# Editing a nanobody against an S1 RNA-binding domain-containing protein

The target, an S1 RNA-binding domain-containing protein from Mycoplasmatota: MKNGDIVTGKVKSINKNYFWVDLPNDYQGVVFIQEVSDYYIKNLSEMFVLGDEIKLKVLSVSHRNKKASLSFKAIRPKYLKIPFTYKINETKNGFENLFQHAKKEVEKWRK

The starting nanobody (VHH), numbered sequentially along its chain: EVQLVESGGGLVQAGGSLRLSCVASGITVENSHLAWYRQPPGNERDWVATILLESTGYADSVKGRFTVSRDNAKNTLYLQMNSLEPEDTATYYCWDFLNEIWGQGTLVTVSS

The predicted pose of the binder on its target:
Amino acid sequence: MKNGDIVTGKVKSINKNYFWVDLPNDYQGVVFIQEVSDYYIKNLSEMFVLGDEIKLKVLSVSHRNKKASLSFKAIRPKYLKIPFTYKINETKNGFENLFQHAKKEVEKWRK
Amino acid sequence: EVQLVESGGGLVQAGGSLRLSCVASGITVENSHLAWYRQPPGNERDWVATILLESTGYADSVKGRFTVSRDNAKNTLYLQMNSLEPEDTATYYCWDFLNEIWGQGTLVTVSS
Repeated sequence: MKNGDIVTGKVKSINKNYFWVDLPNDYQGVVFIQEVSDYYIKNLSEMFVLGDEIKLKVLSVSHRNKKASLSFKAIRPKYLKIPFTYKINETKNGFENLFQHAKKEVEKWRK
Repeated sequence: EVQLVESGGGLVQAGGSLRLSCVASGITVENSHLAWYRQPPGNERDWVATILLESTGYADSVKGRFTVSRDNAKNTLYLQMNSLEPEDTATYYCWDFLNEIWGQGTLVTVSS
């Protein structure tokens, strides 16, 4: 497991500002509320349930302590105020006129 | 060995500002999951702010008043505290989530 990997975590505990997941090979991961959404979240327990299996992006890892810092939002554009959609022209992911579409979406979300 | 050393605490009047520093060794703050916690007298440590890469988060009680940041060249984490209130009186700690290391703390006293 290294930075940038996509892993599946099983929700172990949910606190006010973060939640813990179990990861393979006895690793544990933490997801802080700012890595769940760029938008306001009233209550993490309304979004996540103990035992949920969630795909998450690895941001940082301590192999000595078998712990990782993870992101929920990093692979889910709907939770990002400034998604990377204005750069999609380089990826050719099937979005027609993606630069103009992303520009419109950014303007909608700025308010 | 990982070490975190806080500084910049002191006595300040309500409405004032203060900047705390946490100098790290044994880790690189640029890639670390770091936080500020505070312990008011006679109470438990409470989360204040967290930084990882470009992502920052704040407790509701400090949003808009406190800013966490880092200087990668100095390997230092900062907490800029503005519009201080007496309720902000506490010992402030730097914390490394993944290595589970606390700093020794720096005392902030906000007088009315």

All structures and binding outcomes here were computed, not measured.

Variant 1. Per the model, N31K and S32Y together probably enhanced recognition of the target relative to the starting design. Both edits lay in CDR1. The binder's Asn31 had formed a backbone hydrogen bond to target Ser60, which Lys31 only grazed, and neither Ser32 nor Tyr32 held a steady contact. Elsewhere, binder Thr50 gained a backbone hydrogen bond to target Gln34 and binder Phe97 met target Trp20, while binder Leu98 left target Ser62. The edited residues' own contacts did not explain the gain. The pair was kept, and this variant became the reference, the best design so far.

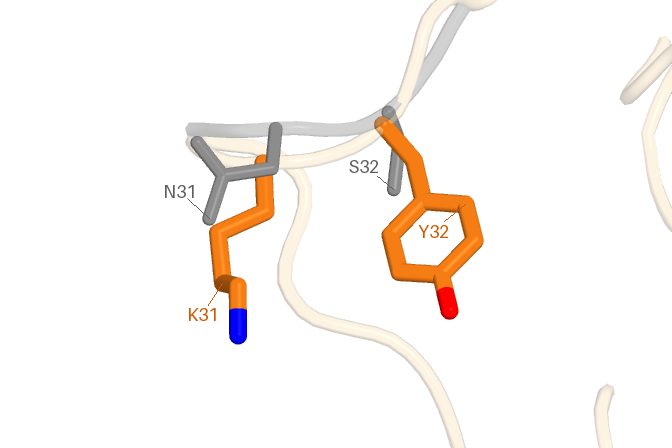
N31K and S32Y, with old side chains in gray and new ones in orange; target residues, blue in the close-ups, are too distant to appear here. Each close-up shows one of several predicted models, with close polar atoms joined by dashes; the text counts only contacts that most of the models share.

Variant 2. Predicted binding after L98Y was better than that of the reference. In CDR3, Leu98 had rested against the target's strand residues Ser60, Val61, Lys67 and Ala68, with a backbone hydrogen bond to Asn65. Tyr98 lay against target Ser62, Asn65 and Lys67, made a backbone hydrogen bond to Lys67, and hydrogen-bonded to Ser69, including its backbone. Binder Lys31 recovered the bond to target Ser60 and binder Leu52 reached target Ser60 and Ser69, although Thr50 lost its new bond. A broad, flat ring plausibly covered this stretch of small and polar residues better than a branched aliphatic chain. Tyr98 was carried forward.

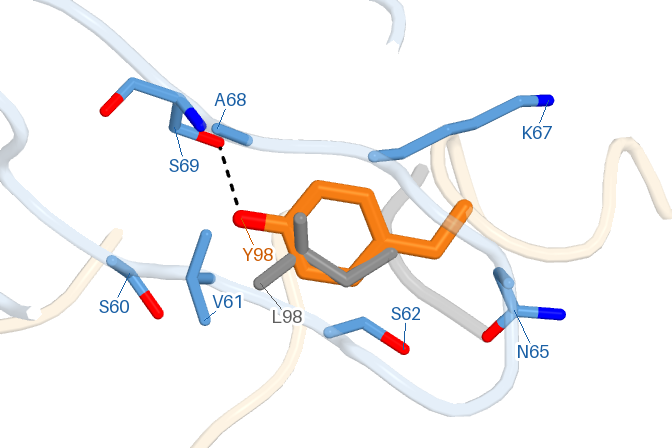
L98Y with target Ser60, Val61, Ser62, Asn65, Lys67, Ala68 and Ser69.

Variant 3. Taken together, T28D, L52I, L53V and N99D pushed predicted binding upward. In CDR3, Asp99 kept the hydrogen bond that Asn99 had made to target Asn65 and added a salt bridge to Arg64 in the same target loop. In CDR2, Ile52 retained Leu52's contacts with target Leu59 and Ser69 but not Ser60, and Val53, like Leu53, only brushed the surface. CDR1 position 28 had no steady partner before or after, while binder Phe97 added target Val30. Placing an acid beside an arginine was an appealing explanation, but no variant isolated it. All four edits entered the reference.

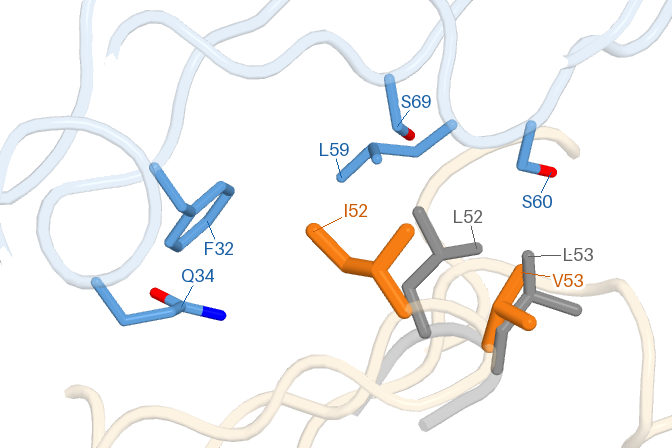
L52I and L53V with target Phe32, Gln34, Leu59, Ser60 and Ser69.

Variant 4. In the computational screen, G57K was predicted to weaken binding greatly. Gly57 in CDR2 had made only glancing contact with target Gln34, in a helix. With lysine there, the binder could not be placed reliably on the target, so there were no new contacts to interpret. One possibility was that the site could not accommodate a charged group, which is costly to strip of water. The reference kept Gly57.

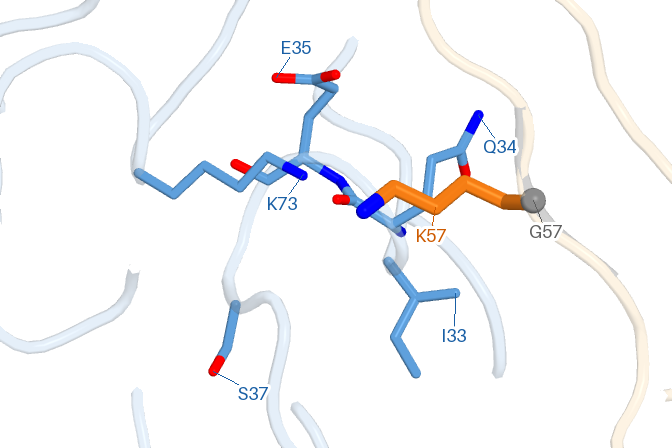
G57K, laid onto the earlier design's pose, with target Ile33, Gln34, Glu35, Ser37 and Lys73.

Variant 5. The modelled interaction of the variant carrying F97W and Y98F kept about the strength of the reference. In CDR3, Phe97 had sat against target Trp20, Val30 and Phe32, and the larger Trp97 exchanged Val30 for Tyr18. Phe98 lacked the hydrogen bonds that Tyr98 by then made to target Ser60 and Ser69, but it covered Ser60, Val61, Ser62, Lys67 and Ala68 and formed backbone hydrogen bonds to Asn65 and Lys67. This suggested that the ring at 98 mattered more than its hydroxyl, although Trp97 might have offset a loss. Neither edit was adopted.

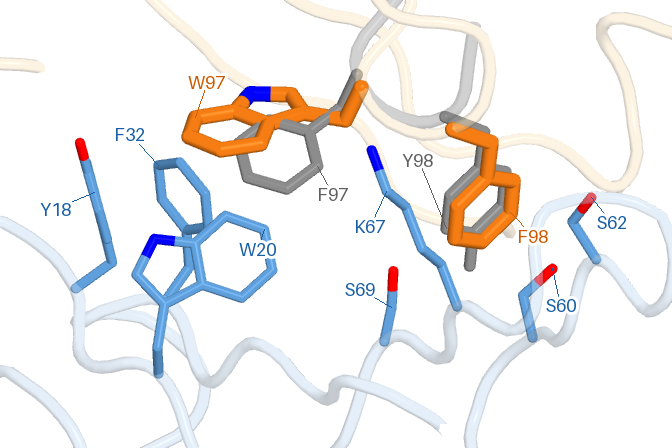
Y98F and F97W with target Tyr18, Trp20, Phe32, Ser60, Ser62, Lys67 and Ser69.

Variant 6. According to the model, Y32S with Y98L probably impaired recognition of the target. Both edits restored starting residues. In the reference, binder Tyr32 had come to hydrogen-bond with target Arg64, whereas Ser32 only skimmed target Ser60. Leu98 still lay along the target's strands but could not reproduce Tyr98's hydrogen bonds to Ser60 and Ser69. Neighboring contacts shifted too, with binder Ile52 trading target Ser69 for Phe32 and binder Asp99 gaining a bond to target Ser62. Either substitution could have caused the decline, and both tyrosines stayed.

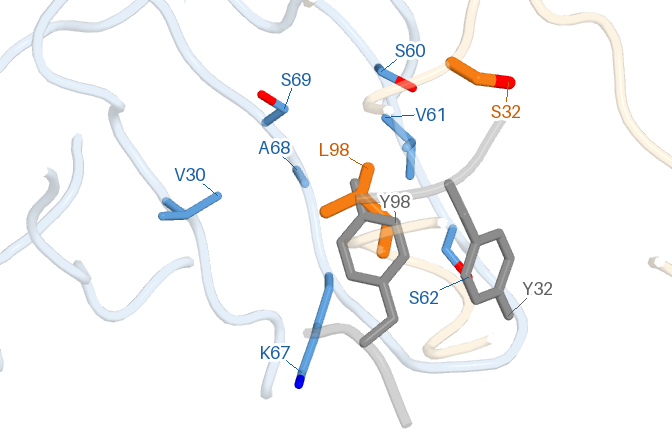
Y98L and Y32S with target Val30, Ser60, Val61, Ser62, Lys67, Ala68 and Ser69.

Variant 7. Computed binding after S55I and F97Y was far worse than that of the reference. Ser55 in CDR2 had hydrogen-bonded to target Glu35; Ile55, with no hydroxyl to offer, touched target Leu59 instead. Tyr97 kept target Trp20 and Val30 but left Phe32 for Lys67, and the adjacent Tyr98 lost its bond to the backbone of target Ser69. Removing the glutamate's polar partner and bringing a hydroxyl to a hydrophobic patch were both plausible costs, and they could not be separated. The pair was discarded.

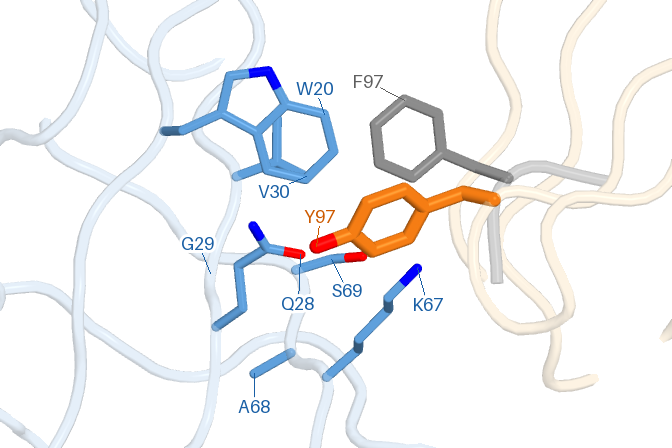
F97Y with target Trp20, Gln28, Gly29, Val30, Lys67, Ala68 and Ser69.

Variant 8. As a set, T56S, F97Y, Y98T and E100L drove predicted binding sharply downward. No trustworthy model of the complex emerged. Binder Thr56 had been only marginally in contact with target Gln34, but the CDR3 edits altered substantial interactions: Phe97 on the hydrophobic patch, Tyr98 across the strands, and the salt bridge from Glu100 to target Lys67. Threonine offers much less surface than tyrosine, and leucine cannot pair with a charge, so several losses may have added up. None of these edits was retained.

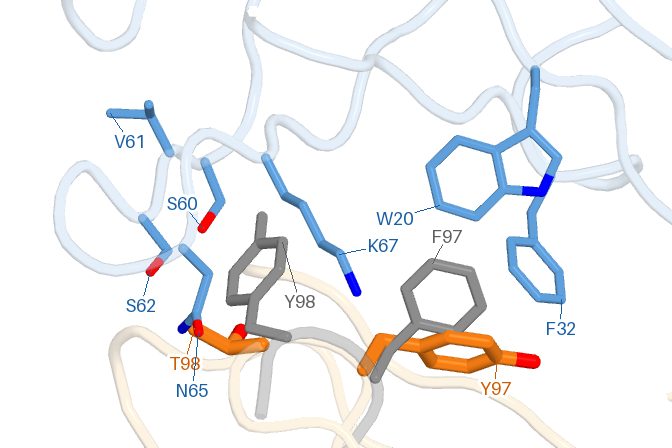
Y98T and F97Y, laid onto the earlier design's pose, with target Trp20, Phe32, Ser60, Val61, Ser62, Asn65 and Lys67.

Variant 9. The screen predicted that G57M would strengthen binding. Where Gly57 had scarcely reached target Gln34, Met57 settled against target Phe32, Gln34 and Glu35. Binder Tyr32 added target Ser62 and binder Tyr98 added target Val61, while the framework residue Trp47 gave up target Asn17, Phe32 and Ile33. Methionine and lysine are both long and flexible, so their opposite outcomes suggested that this site welcomed an uncharged chain able to lie against an aromatic ring, even with a glutamate nearby. Met57 joined the reference.

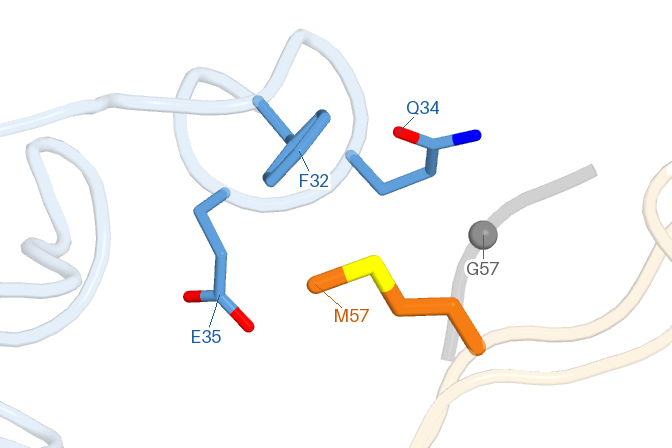
G57M with target Phe32, Gln34 and Glu35.

Variant 10. The predicted interaction of the Y98L variant lost a great deal of strength against the reference. Leu98 again touched the target's strands and made a backbone hydrogen bond to Asn65, but it lacked the tyrosine's hydrogen bonds to Ser60 and Ser69 and its contact with Ser62. The disturbance spread: binder Tyr32 lost target Ser62 and Arg64, and binder Ile52 moved from target Leu59 to Phe32. This single edit confirmed the preference seen in variant 2. Since phenylalanine had been tolerated alongside Trp97, the missing ring was a likelier cause than the missing hydroxyl alone. Tyr98 remained.

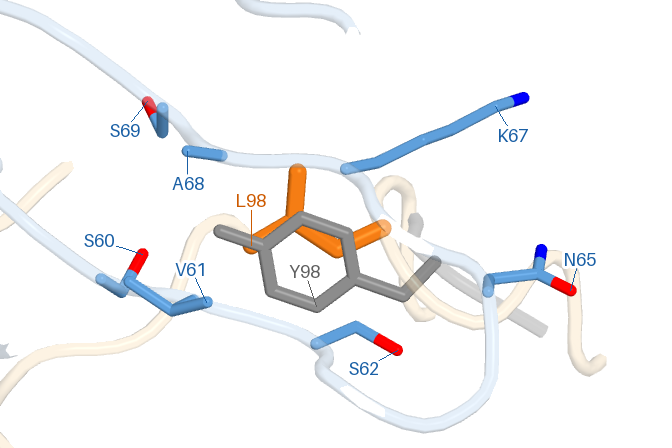
Y98L with target Ser60, Val61, Ser62, Asn65, Lys67, Ala68 and Ser69.

Variant 11. Per the model, G26Y probably left recognition of the target intact. Gly26 in CDR1 had made only a faint contact with target Arg64, and Tyr26 found no steady partner. A large ring apparently added nothing at the fringe of the interface, where it had no surface to cover. The edit was not kept.

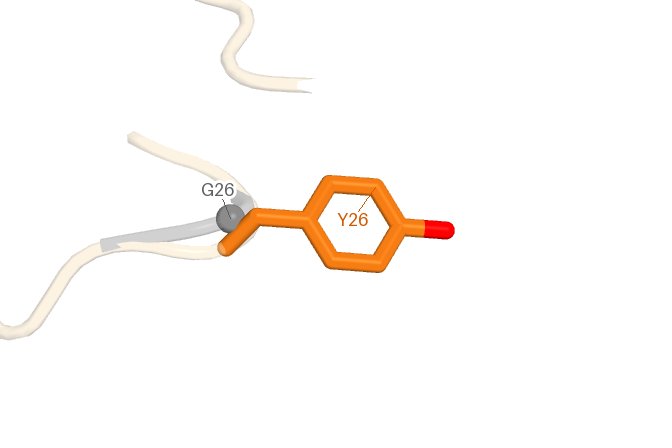
G26Y, with no target residue near enough to be drawn.

Variant 12. Predicted binding after K31S was on par with that of the reference. Binder Ser31 made the same backbone hydrogen bond to target Ser60 as Lys31. Because that bond used the binder's main chain, the length and charge of the lysine appeared dispensable. The reference was unchanged.

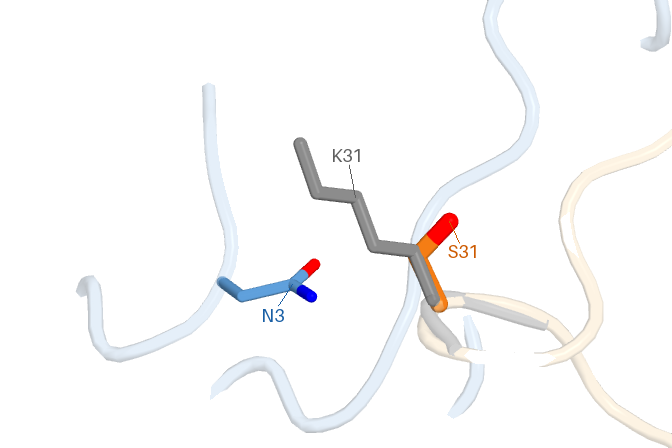
K31S with target Asn3.

Variant 13. K31R moved computed binding essentially nowhere. Binder Arg31 also preserved the backbone hydrogen bond to target Ser60, although the neighboring Tyr32 lost its contact with target Ser62. With lysine, serine and arginine performing alike, position 31 seemed to contribute mainly through its backbone. Lys31 stayed in place.

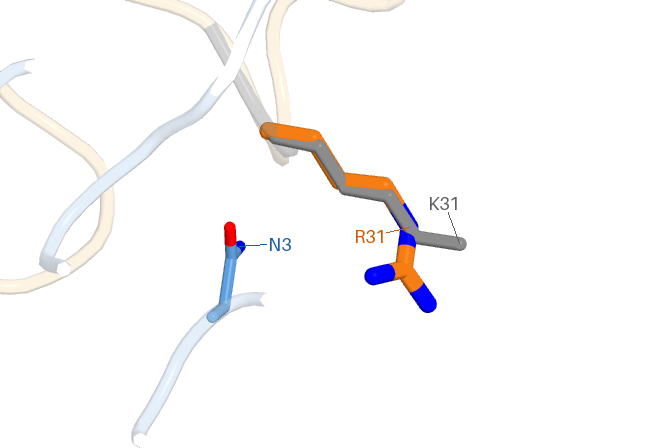
K31R with target Asn3.

Variant 14. In the screen, Y32M was predicted to weaken binding severely. Binder Tyr32 had leaned on target Ser62 and hydrogen-bonded to Arg64, and with methionine the placement of the binder became uncertain. Methionine supplies neither a rigid ring nor a hydroxyl, either of which may have helped beside this polar loop. Tyrosine had shown no steady contact when first introduced, so its role may have grown as the surrounding residues changed. It was retained.

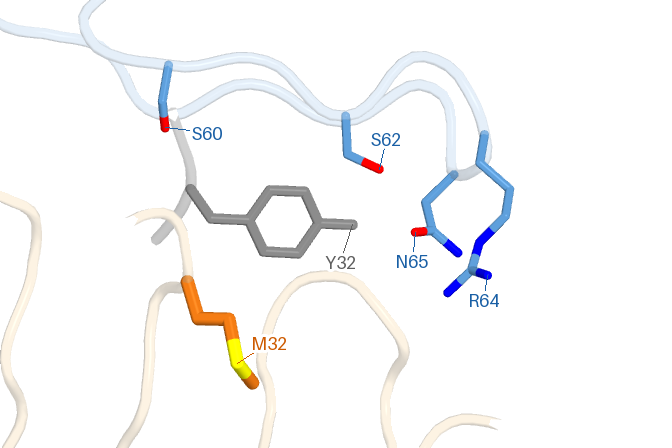
Y32M with target Ser60, Ser62, Arg64 and Asn65.

Variant 15. With G26L and F97T, the modelled interaction lost much of the reference's strength. The complex could not be predicted with confidence. Binder Gly26 had been peripheral, whereas Phe97 had covered target Trp20, Val30 and Phe32, a patch that a small polar threonine would struggle to fill. The earlier tolerance of tyrosine at 26 made F97T the likelier cause, though it was never tested alone. Both edits were dropped.

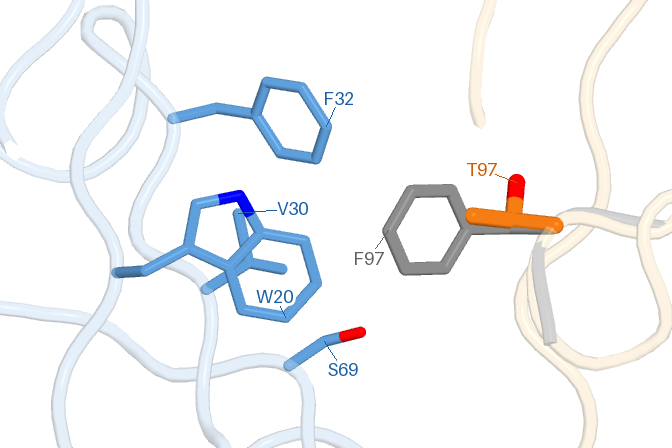
F97T, laid onto the earlier design's pose, with target Trp20, Val30, Phe32 and Ser69.

Variant 16. By the model's account, I27N with I52L probably impaired recognition of the target severely. Again there was no dependable bound structure. Binder Ile27 had just brushed target Arg64, while Ile52 had sat against target Leu59 and Ser69. Leucine had occupied position 52 in the early designs, so these contacts did not readily explain so large a drop. A polar residue at 27 might have unsettled CDR1, but that remained conjecture. The reference kept both isoleucines.

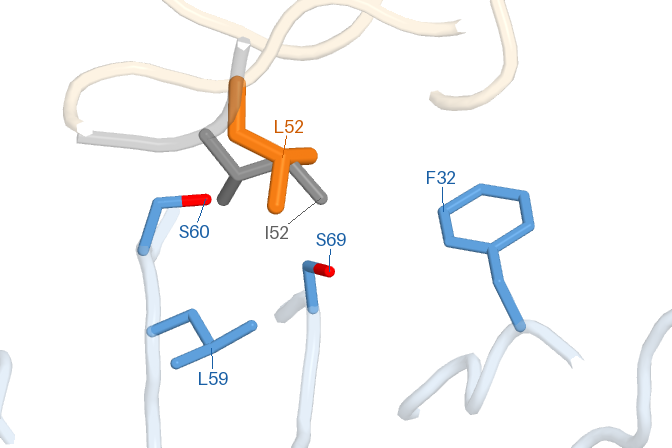
I52L with target Phe32, Leu59, Ser60 and Ser69.

Variant 17. Expected binding after I52F was far worse than that of the reference. Binder Ile52 had fitted against target Leu59 and Ser69, and the phenylalanine variant yielded no credible binding arrangement. Both side chains are hydrophobic, so shape was the more likely problem: a wide, rigid ring may not have fitted the space occupied by a compact aliphatic chain. The edit was rejected.

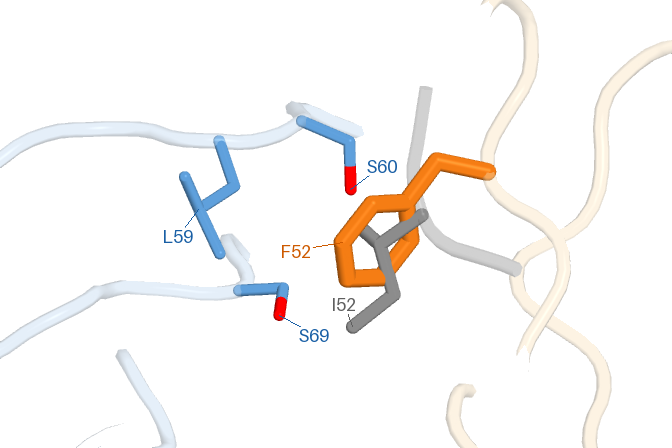
I52F with target Leu59, Ser60 and Ser69.

The best design overall was variant 9, which carried T28D, N31K, S32Y, L52I, L53V, G57M, L98Y and N99D. It had a confidently modelled interface and was predicted to bind far better than the starting nanobody.

Its sequence: EVQLVESGGGLVQAGGSLRLSCVASGIDVEKYHLAWYRQPPGNERDWVATIIVESTMYADSVKGRFTVSRDNAKNTLYLQMNSLEPEDTATYYCWDFYDEIWGQGTLVTVSS

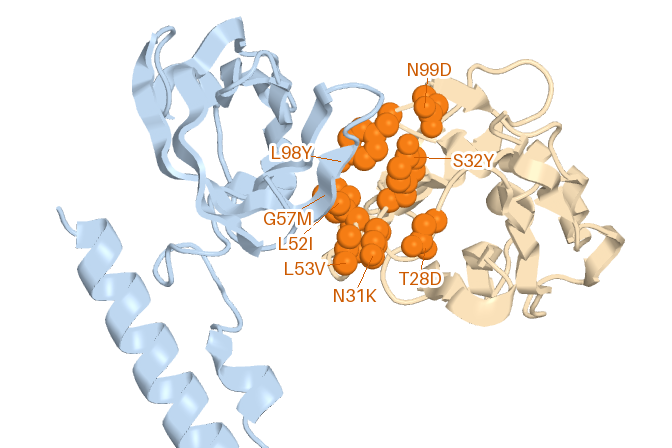
The whole final complex, with the target in pale blue, the binder in pale orange and the side chains that differ from the start as orange spheres.

For this target, the predictions favored a binder that covered the exposed strands and met the charges around them. The clearest preferences came from single edits: tyrosine at binder position 98 across target Ser60, Val61, Ser62, Lys67 and Ala68, with hydrogen bonds to Ser60 and Ser69; tyrosine at 32 beside target Ser62 and Arg64; methionine at 57 against target Phe32, Gln34 and Glu35; and a compact isoleucine at 52 against target Leu59 and Ser69. Combined edits also pointed to phenylalanine, or possibly tryptophan, at 97 on the patch around target Trp20 and Phe32.

The favored design paired binder Asp99 with target Arg64, binder Glu100 with target Lys67, binder Ser55 with target Glu35, and binder His33 with target Phe32 and Ser69, though none of these was tested alone. Position 31 accepted varied side chains, and a ring at 26 brought no benefit. The predictions argued against leucine at 98, methionine at 32, lysine at 57 and phenylalanine at 52 and, less directly, against hydroxyl-bearing residues at 97 or hydrophobic replacements for Ser55 and Glu100.